Interviewer: The starting design is a nanobody against a bacterial calcium/calmodulin dependent protein kinase II association-domain protein.

The nanobody is: DVQLQASGGGSVQAGGSLRLSCVASQNVSRFTILGWYRQVPGSQRERVALIYAVLSLYAGSVEGRFTISRDNAKNSIYLQMNNLKPEDSAVYYCRAVRGESYWGQGTQVTVSS

The target is: MKYDQEISALFDAWNEAIQSGDPDRVTALYAFNGILLPTVSNQVRHNHAEIRDYFVHFLAKKPKGTINESNIRVYNDIAINSGVYTFDFSPPDGEPFSVTGRFTYVYQWFGDHWLIIEHHSSMMPEK

In silico complex, binder last:
Amino acid sequence: MKYDQEISALFDAWNEAIQSGDPDRVTALYAFNGILLPTVSNQVRHNHAEIRDYFVHFLAKKPKGTINESNIRVYNDIAINSGVYTFDFSPPDGEPFSVTGRFTYVYQWFGDHWLIIEHHSSMMPEK
Amino acid sequence: DVQLQASGGGSVQAGGSLRLSCVASQNVSRFTILGWYRQVPGSQRERVALIYAVLSLYAGSVEGRFTISRDNAKNSIYLQMNNLKPEDSAVYYCRAVRGESYWGQGTQVTVSS
Repeated sequence: MKYDQEISALFDAWNEAIQSGDPDRVTALYAFNGILLPTVSNQVRHNHAEIRDYFVHFLAKKPKGTINESNIRVYNDIAINSGVYTFDFSPPDGEPFSVTGRFTYVYQWFGDHWLIIEHHSSMMPEK
Repeated sequence: DVQLQASGGGSVQAGGSLRLSCVASQNVSRFTILGWYRQVPGSQRERVALIYAVLSLYAGSVEGRFTISRDNAKNSIYLQMNNLKPEDSAVYYCRAVRGESYWGQGTQVTVSS
């Protein structure tokens, strides 16, 4: 899989961006018309302003992600990474906790870099 | 077939600076991700800094002290390391990603207190 390492490294960039504490850095990884379906918000996020709003709240909890499972498929200028990730949160005014979720990232190639055009995250339904 | 040659490591006292260099055998503008990683024996390789598109991203432990950059004309990637601490001691590896990952051979950085 020639592109597995490249697409996997896009998660690494996203994960560093969420650890930066700056929601503008992670928002910049999404296409202007990118769609975010976050796990714990009823609102689908349709643009940078809405995506940024979600990450202001998410980053406040000091998240750090780990990939548990990754399935990468590449079709020309579209790449899909689906799997399971775990977030370790270290909120400044609370106890540390972890959340595991299922994800899909869809990336599109824009000539010299990939941007997220679709990101879905959902809770694990089984205990 | 991409080759990366890392250099610039050495010994320095805490508070000092070093500049790491990585020369690629191909134009660095071809790669989607450029980065520096470090490894202490017995530990996994840890991400230090990335260039992705127009963004430069850093691990929290080095934010504000380290700067990643590139020079397309010299096919080079740099890591400027300021205000070095003993916990920065490691072997530093450059990485370039386009389809596959390509790694430099590593350069040792040793920071004494």

How do they sit together?

Designer: These structures and binding outcomes are all model predictions, so experiments might show something different. Numbering runs sequentially along each chain, with no antibody scheme.

The nanobody lies across a largely helical face. Its CDR2 residues L50, Y52, L55 and L57 cover a hydrophobic patch around target A13 and L29. T32 in CDR1 meets target E6, while CDR3 hydrogen-bonds to target Q5 and E6. Framework R47 forms salt bridges with target D12 and E16. Each step is compared with the template, the best design so far.

Interviewer: What does L50Y+Y58N+A59Y do?

Designer: It is predicted to weaken binding greatly. In CDR2, L50 rests on target A13, while Y58 and A59 only graze target E16. The variant has no reliable placement. Tyrosine may be too bulky at position 50, but the three changes cannot be separated.

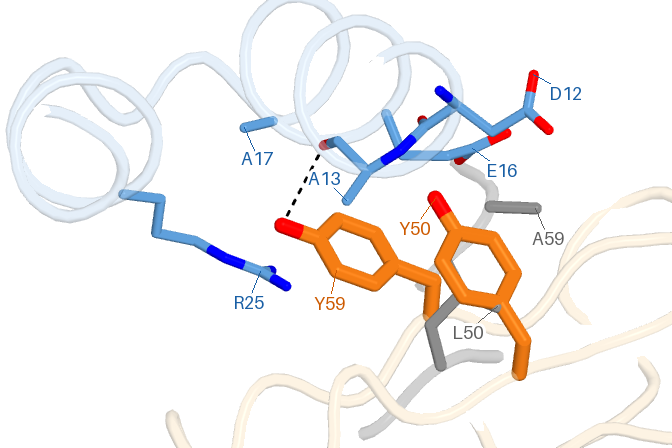
L50Y and A59Y are shown with old side chains gray, new ones orange, and target residues, including D12, A13 and E16, blue. Each close-up shows one of several predicted models, with close polar atoms joined by dashes; only those that persist from model to model count as bonds in the text.

Interviewer: And G99T, in CDR3?

Designer: That variant is predicted to bind worse. Threonine reaches target Y3 and keeps one hydrogen bond to target E6, but loses glycine's backbone-to-backbone bond with that residue. The added side chain may shift how the loop sits in this template.

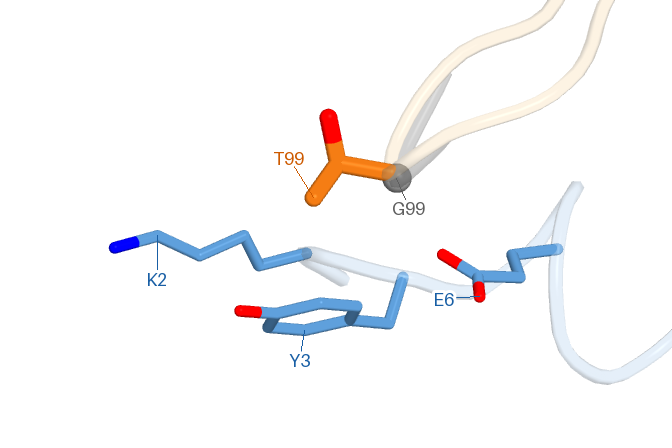
G99T is shown with target K2, Y3 and E6.

Interviewer: How does L57Y+S101R fare?

Designer: It is predicted to bind far worse. L57 in CDR2 lies against target A13, A17 and R25, and S101 in CDR3 hydrogen-bonds to target Q5. Both replacements are larger, so crowding is plausible, though the variant's position is too uncertain to tell.

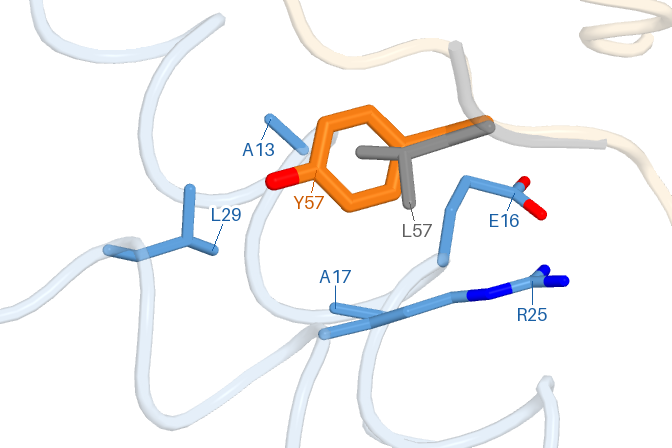
L57Y is laid onto the template's pose near target A13, A17 and R25.

Interviewer: What about A53Y+G99S+S101R?

Designer: Together they are predicted to weaken binding sharply. Three small residues grow: A53 against target H113, G99 beside target E6, and S101 beside target Q5. No dependable complex emerges. S101R appears in this step and the previous one, but never alone, so its share is unknown.

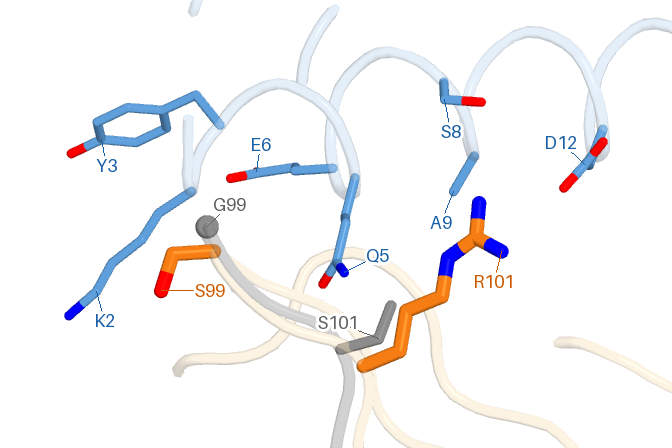
G99S and S101R appear with target Y3, Q5 and E6.

Interviewer: What happens with T32V, in CDR1?

Designer: It is predicted to strengthen binding greatly, and it becomes the template. Valine has nearly threonine's shape, with a methyl replacing the hydroxyl. It gives up a hydrogen bond to target E6, still rests against that residue, and adds contact with target W109. A nonpolar group probably suits the tryptophan's neighborhood, and it costs less to remove from water.

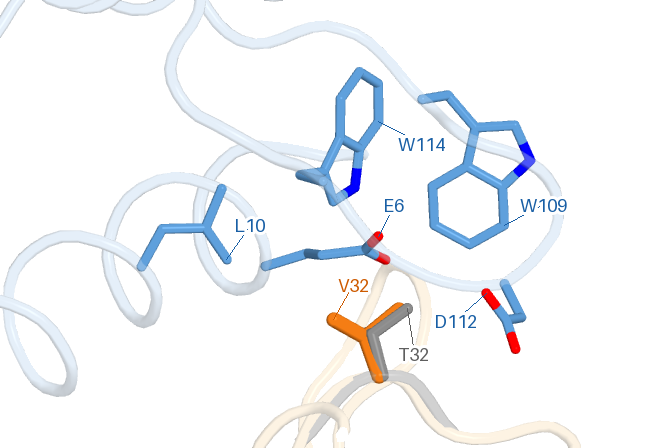
T32V is shown with target E6, L10, W109 and W114.

Interviewer: On that template, what does Y52S+G99S give?

Designer: The pair is predicted to bind much worse. Y52 touches target L10, A13, L29 and H113 and hydrogen-bonds to the backbone of target W114, whereas serine holds no lasting contact. S99 touches target Y3 and keeps a backbone hydrogen bond to target E6. Other contacts shift, with binder V54 reaching target A28 and H113. Losing the ring is the likeliest cost, although it is not isolated.

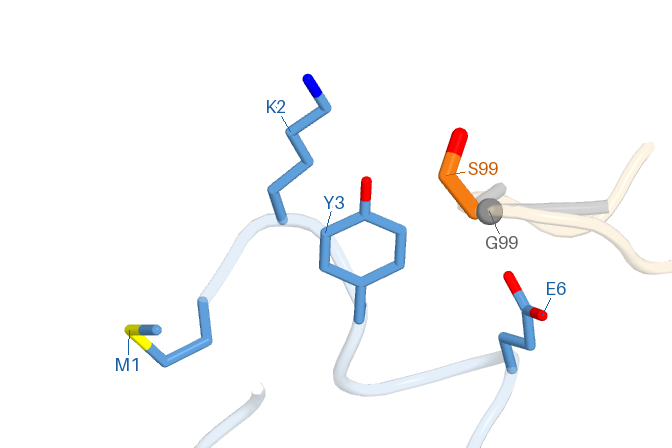
G99S appears beside target K2, Y3 and E6.

Interviewer: And S101N?

Designer: This change is predicted to weaken binding. Asparagine keeps serine's hydrogen bond to target Q5 and adds packing and a backbone bond there, while binder A59 gains a bond to target E16. However, G99 loses its backbone-to-backbone bond with target E6. The longer side chain may gain local contact at the expense of the loop's fit.

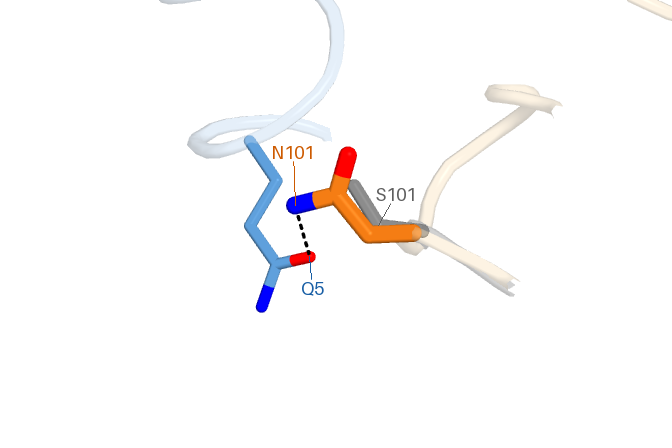
S101N is shown with target Q5.

Interviewer: What comes of L55M+L57K?

Designer: It is predicted to bind far worse, with no trustworthy placement. L55 covers target A28 and L29, and L57 covers target A13, E16, A17 and R25. Flexible replacements may fit this patch poorly, and lysine would bring a charge onto the alanines, near a positive arginine.

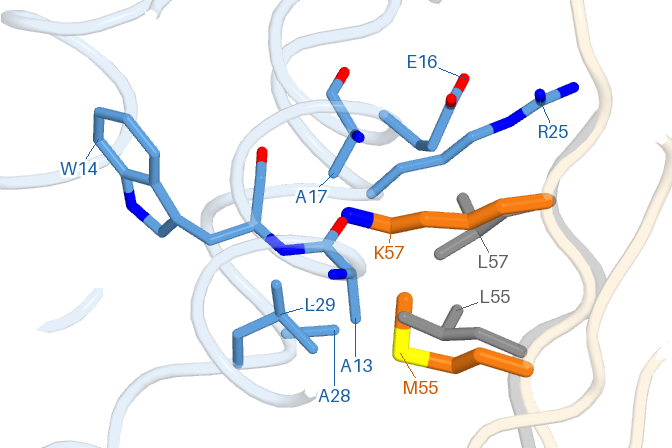
L55M and L57K are overlaid on the template's pose near target A13, R25, A28 and L29.

Interviewer: How about Y52F+Y58R?

Designer: Those changes are predicted to weaken binding severely. Phenylalanine lacks the hydroxyl with which tyrosine can bond to the backbone of target W114. Arginine replaces a residue that only brushes target E16. The hydroxyl may therefore matter, but with two changes and no settled pose, that remains an inference.

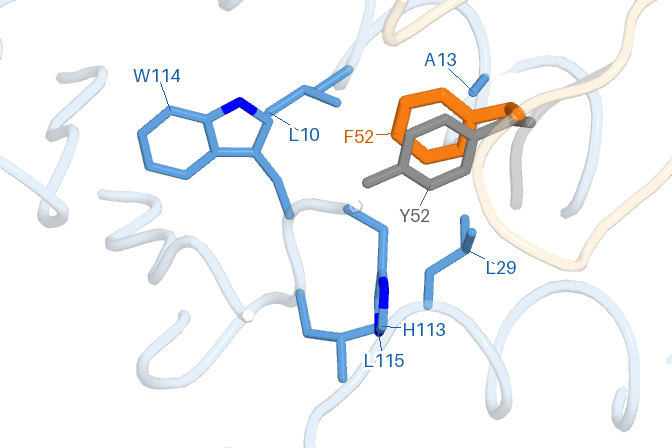
Y52F is shown among target L10, L29, H113 and W114.

Interviewer: What does Y58H+V97I do?

Designer: It is predicted to bind better, and both changes join V32 in the template. H58 still just skims target E16, and I97 in CDR3 rests on target E6 as valine does. Binder R95 gains a hydrogen bond to target Q5, while G99 loses its backbone-to-backbone bond with target E6, so that bond appears dispensable here. Isoleucine may fill its space better, but the contacts do not clearly explain the gain.

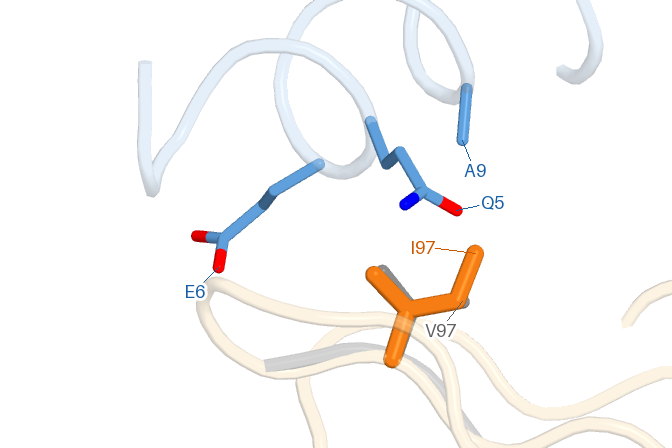
V97I appears with target Q5, E6 and A9.

Interviewer: And L50Y+L57M+G99T?

Designer: That combination is predicted to bind much worse. In the template, L50 lies on target D12 and A13, L57 on target A13, E16 and A17, and G99 bonds to target E6. The variant cannot be placed reliably. Replacing both leucines may spoil the fit around A13, and G99T is already unfavorable alone on the starting design.

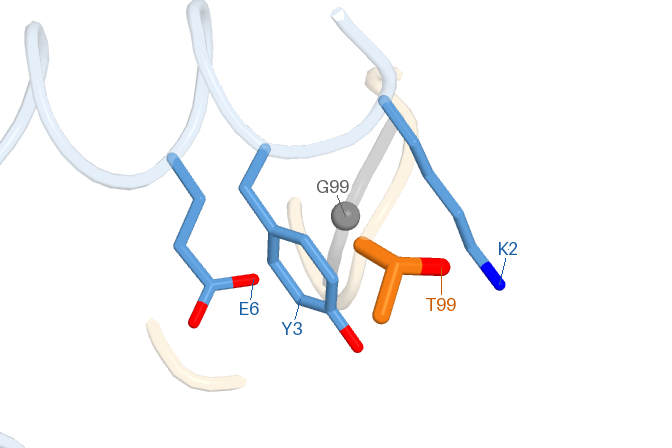
G99T is superimposed on the template's pose beside target K2, Y3 and E6.

Interviewer: What about L55S?

Designer: It is predicted to weaken binding greatly. Leucine covers target A28 and L29, while the short, polar serine makes no persistent contact. As a single change, this is direct support for the value of nonpolar packing at position 55.

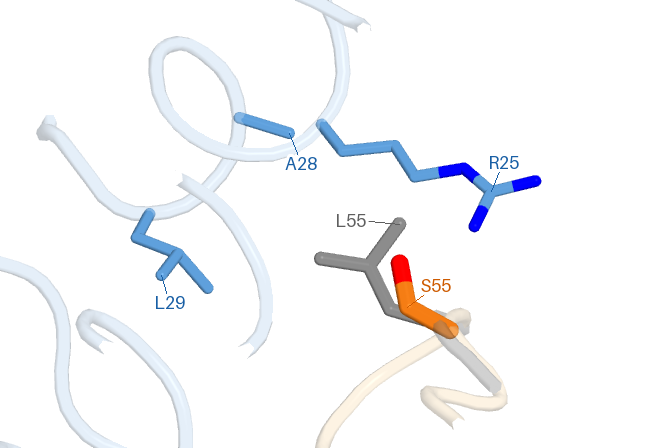
L55S is shown with target R25, A28 and L29.

Interviewer: How does G99H fare?

Designer: It is predicted to bind about equally well, so the template keeps glycine. Histidine touches target K2 and Y3, hydrogen-bonds to Y3, and retains the backbone bond to target E6. Meanwhile, binder R95 loses its bond to target Q5. These effects may cancel, and size alone seems no barrier here.

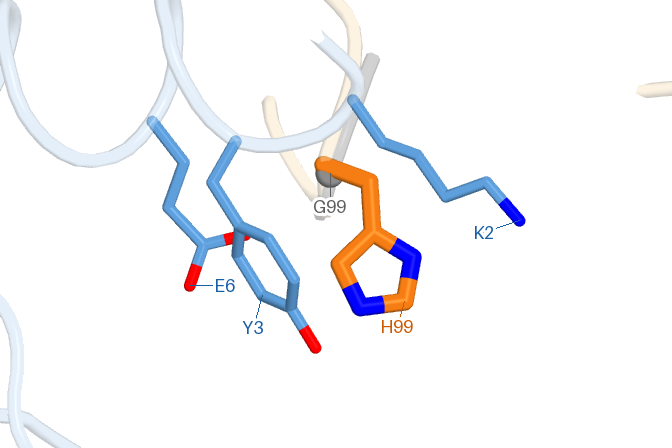
G99H appears next to target K2, Y3 and E6.

Interviewer: What happens with L55Y+S56G+L57M?

Designer: This CDR2 variant is predicted to bind far worse. Y55 keeps target A28 but loses L29, and M57 keeps target A13 and E16 but loses A17. Position 56 hardly reaches target R25 either way. Thinner coverage of the hydrophobic patch is a plausible cause, and glycine may also loosen the loop.

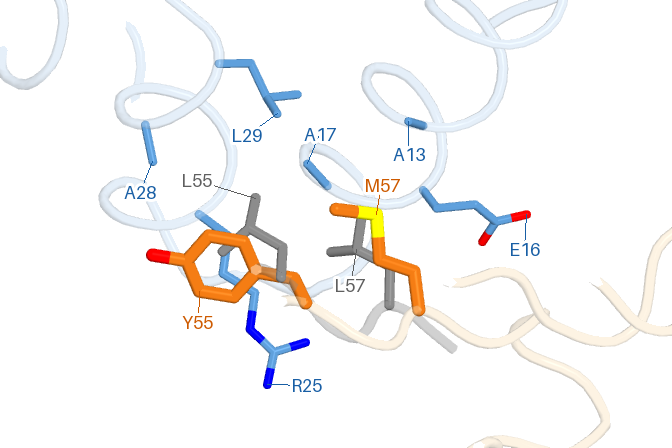
L55Y and L57M are shown with target A13, A17, A28 and L29.

Interviewer: And L50F?

Designer: The change is predicted to weaken binding. Phenylalanine stays on target A13 but trades target D12 for E16. A flat ring seems to fit less well than branched leucine, which agrees with both steps containing L50Y.

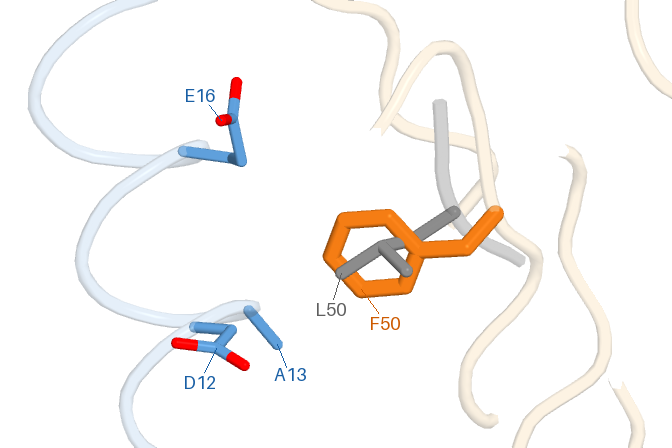
L50F is shown with target D12, A13 and E16.

Interviewer: What does I33V+G99D give?

Designer: It is predicted to bind much worse. Position 33 in CDR1 contacts target A9 with either side chain. D99 touches target Y3 and keeps the backbone bond to target E6, but places a negative charge close to that glutamate. Repulsion is the likely problem.

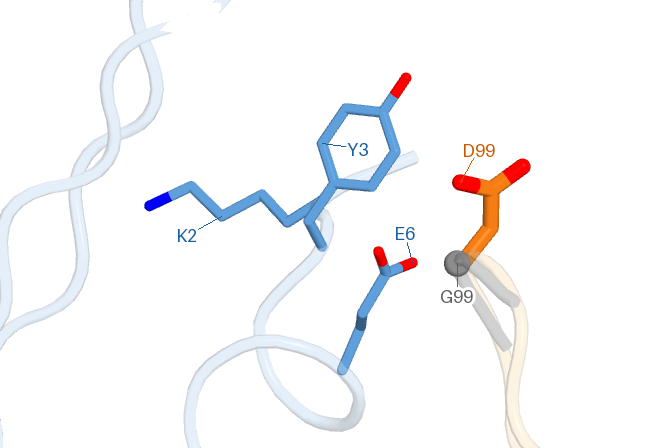
G99D appears with target K2, Y3 and E6.

Interviewer: How about I33V+R98K+E100Y?

Designer: These changes are predicted to strengthen binding, and all three enter the template. V33 stays on target A9. R98 only grazes target E6 by this stage, and K98 lightly brushes target E6 and W109. Y100 lies against target K2, which the glutamate scarcely reaches. Added packing and one less negative charge near an acidic helix could both help, though no change is isolated. Since V33 is tolerated here, D99 looks more responsible for the previous result.

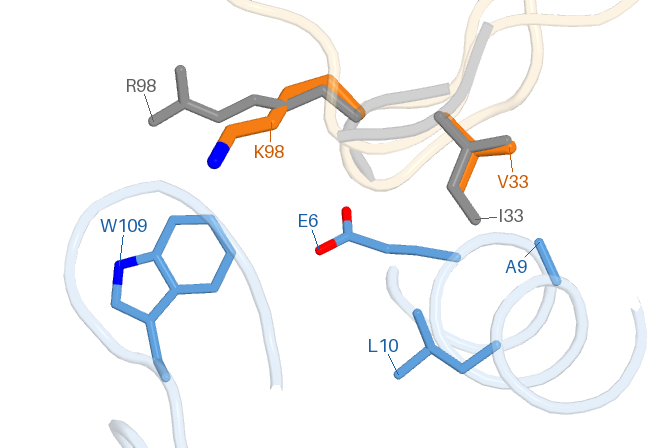
I33V and R98K are shown with target E6, A9, L10 and W109.

Interviewer: And L55V+S101I?

Designer: The pair is predicted to weaken binding sharply. V55 still touches target L29, while I101 replaces the hydrogen bond to target Q5 with packing. Binder R47 loses its salt bridge to target D12, and V33 leaves target A9, as binder L57 and E63 gain contact with target R25. That suggests the nanobody shifts, and either change could be responsible.

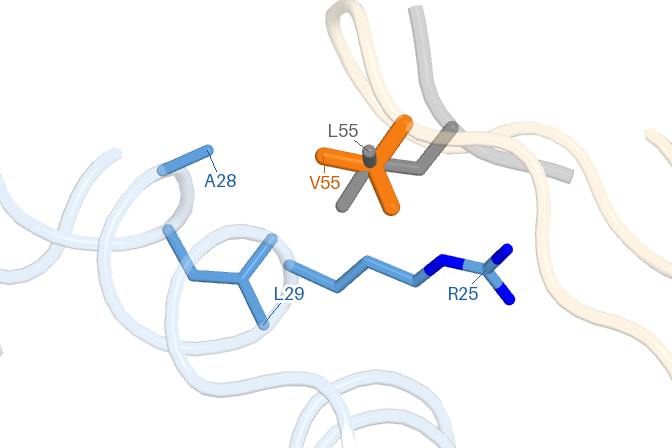
L55V appears with target R25, A28 and L29.

Interviewer: Which design comes out best overall?

Designer: The one carrying T32V+I33V+Y58H+V97I+R98K+E100Y. It is predicted to bind far better than the start, and its interface is modelled with confidence.

Its sequence is: DVQLQASGGGSVQAGGSLRLSCVASQNVSRFVVLGWYRQVPGSQRERVALIYAVLSLHAGSVEGRFTISRDNAKNSIYLQMNNLKPEDSAVYYCRAIKGYSYWGQGTQVTVSS

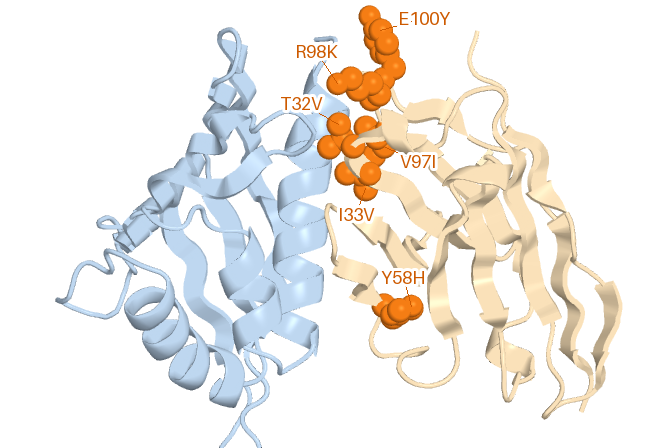
The whole final complex shows the target in pale blue and the binder in pale orange, with side chains that differ from the start as orange spheres.

Interviewer: So what does this target want from a binder?

Designer: The predictions favor a closely fitted hydrophobic CDR2. That means leucines at 50, 55 and 57 over target A13, A17 and L29, and tyrosine at 52 bonding to the backbone of target W114. Beside them, binder R47 pairs with target D12 and E16, although no step varies it.

The clearest predicted gain is nonpolar valine at 32, against target E6 and W109. In CDR3, the predictions favor a small, polar serine at 101 for target Q5. Isoleucine at 97 and tyrosine at 100 supply packing, but their support comes only from combined changes. Position 99 accepts glycine or histidine.

They disfavor aromatic rings at 50 and serine at 55. Less directly, they also argue against replacing Y52 or L57 and against putting an acidic side chain beside target E6. Extra contacts at one position are worth little if they disturb the fit of its neighbors.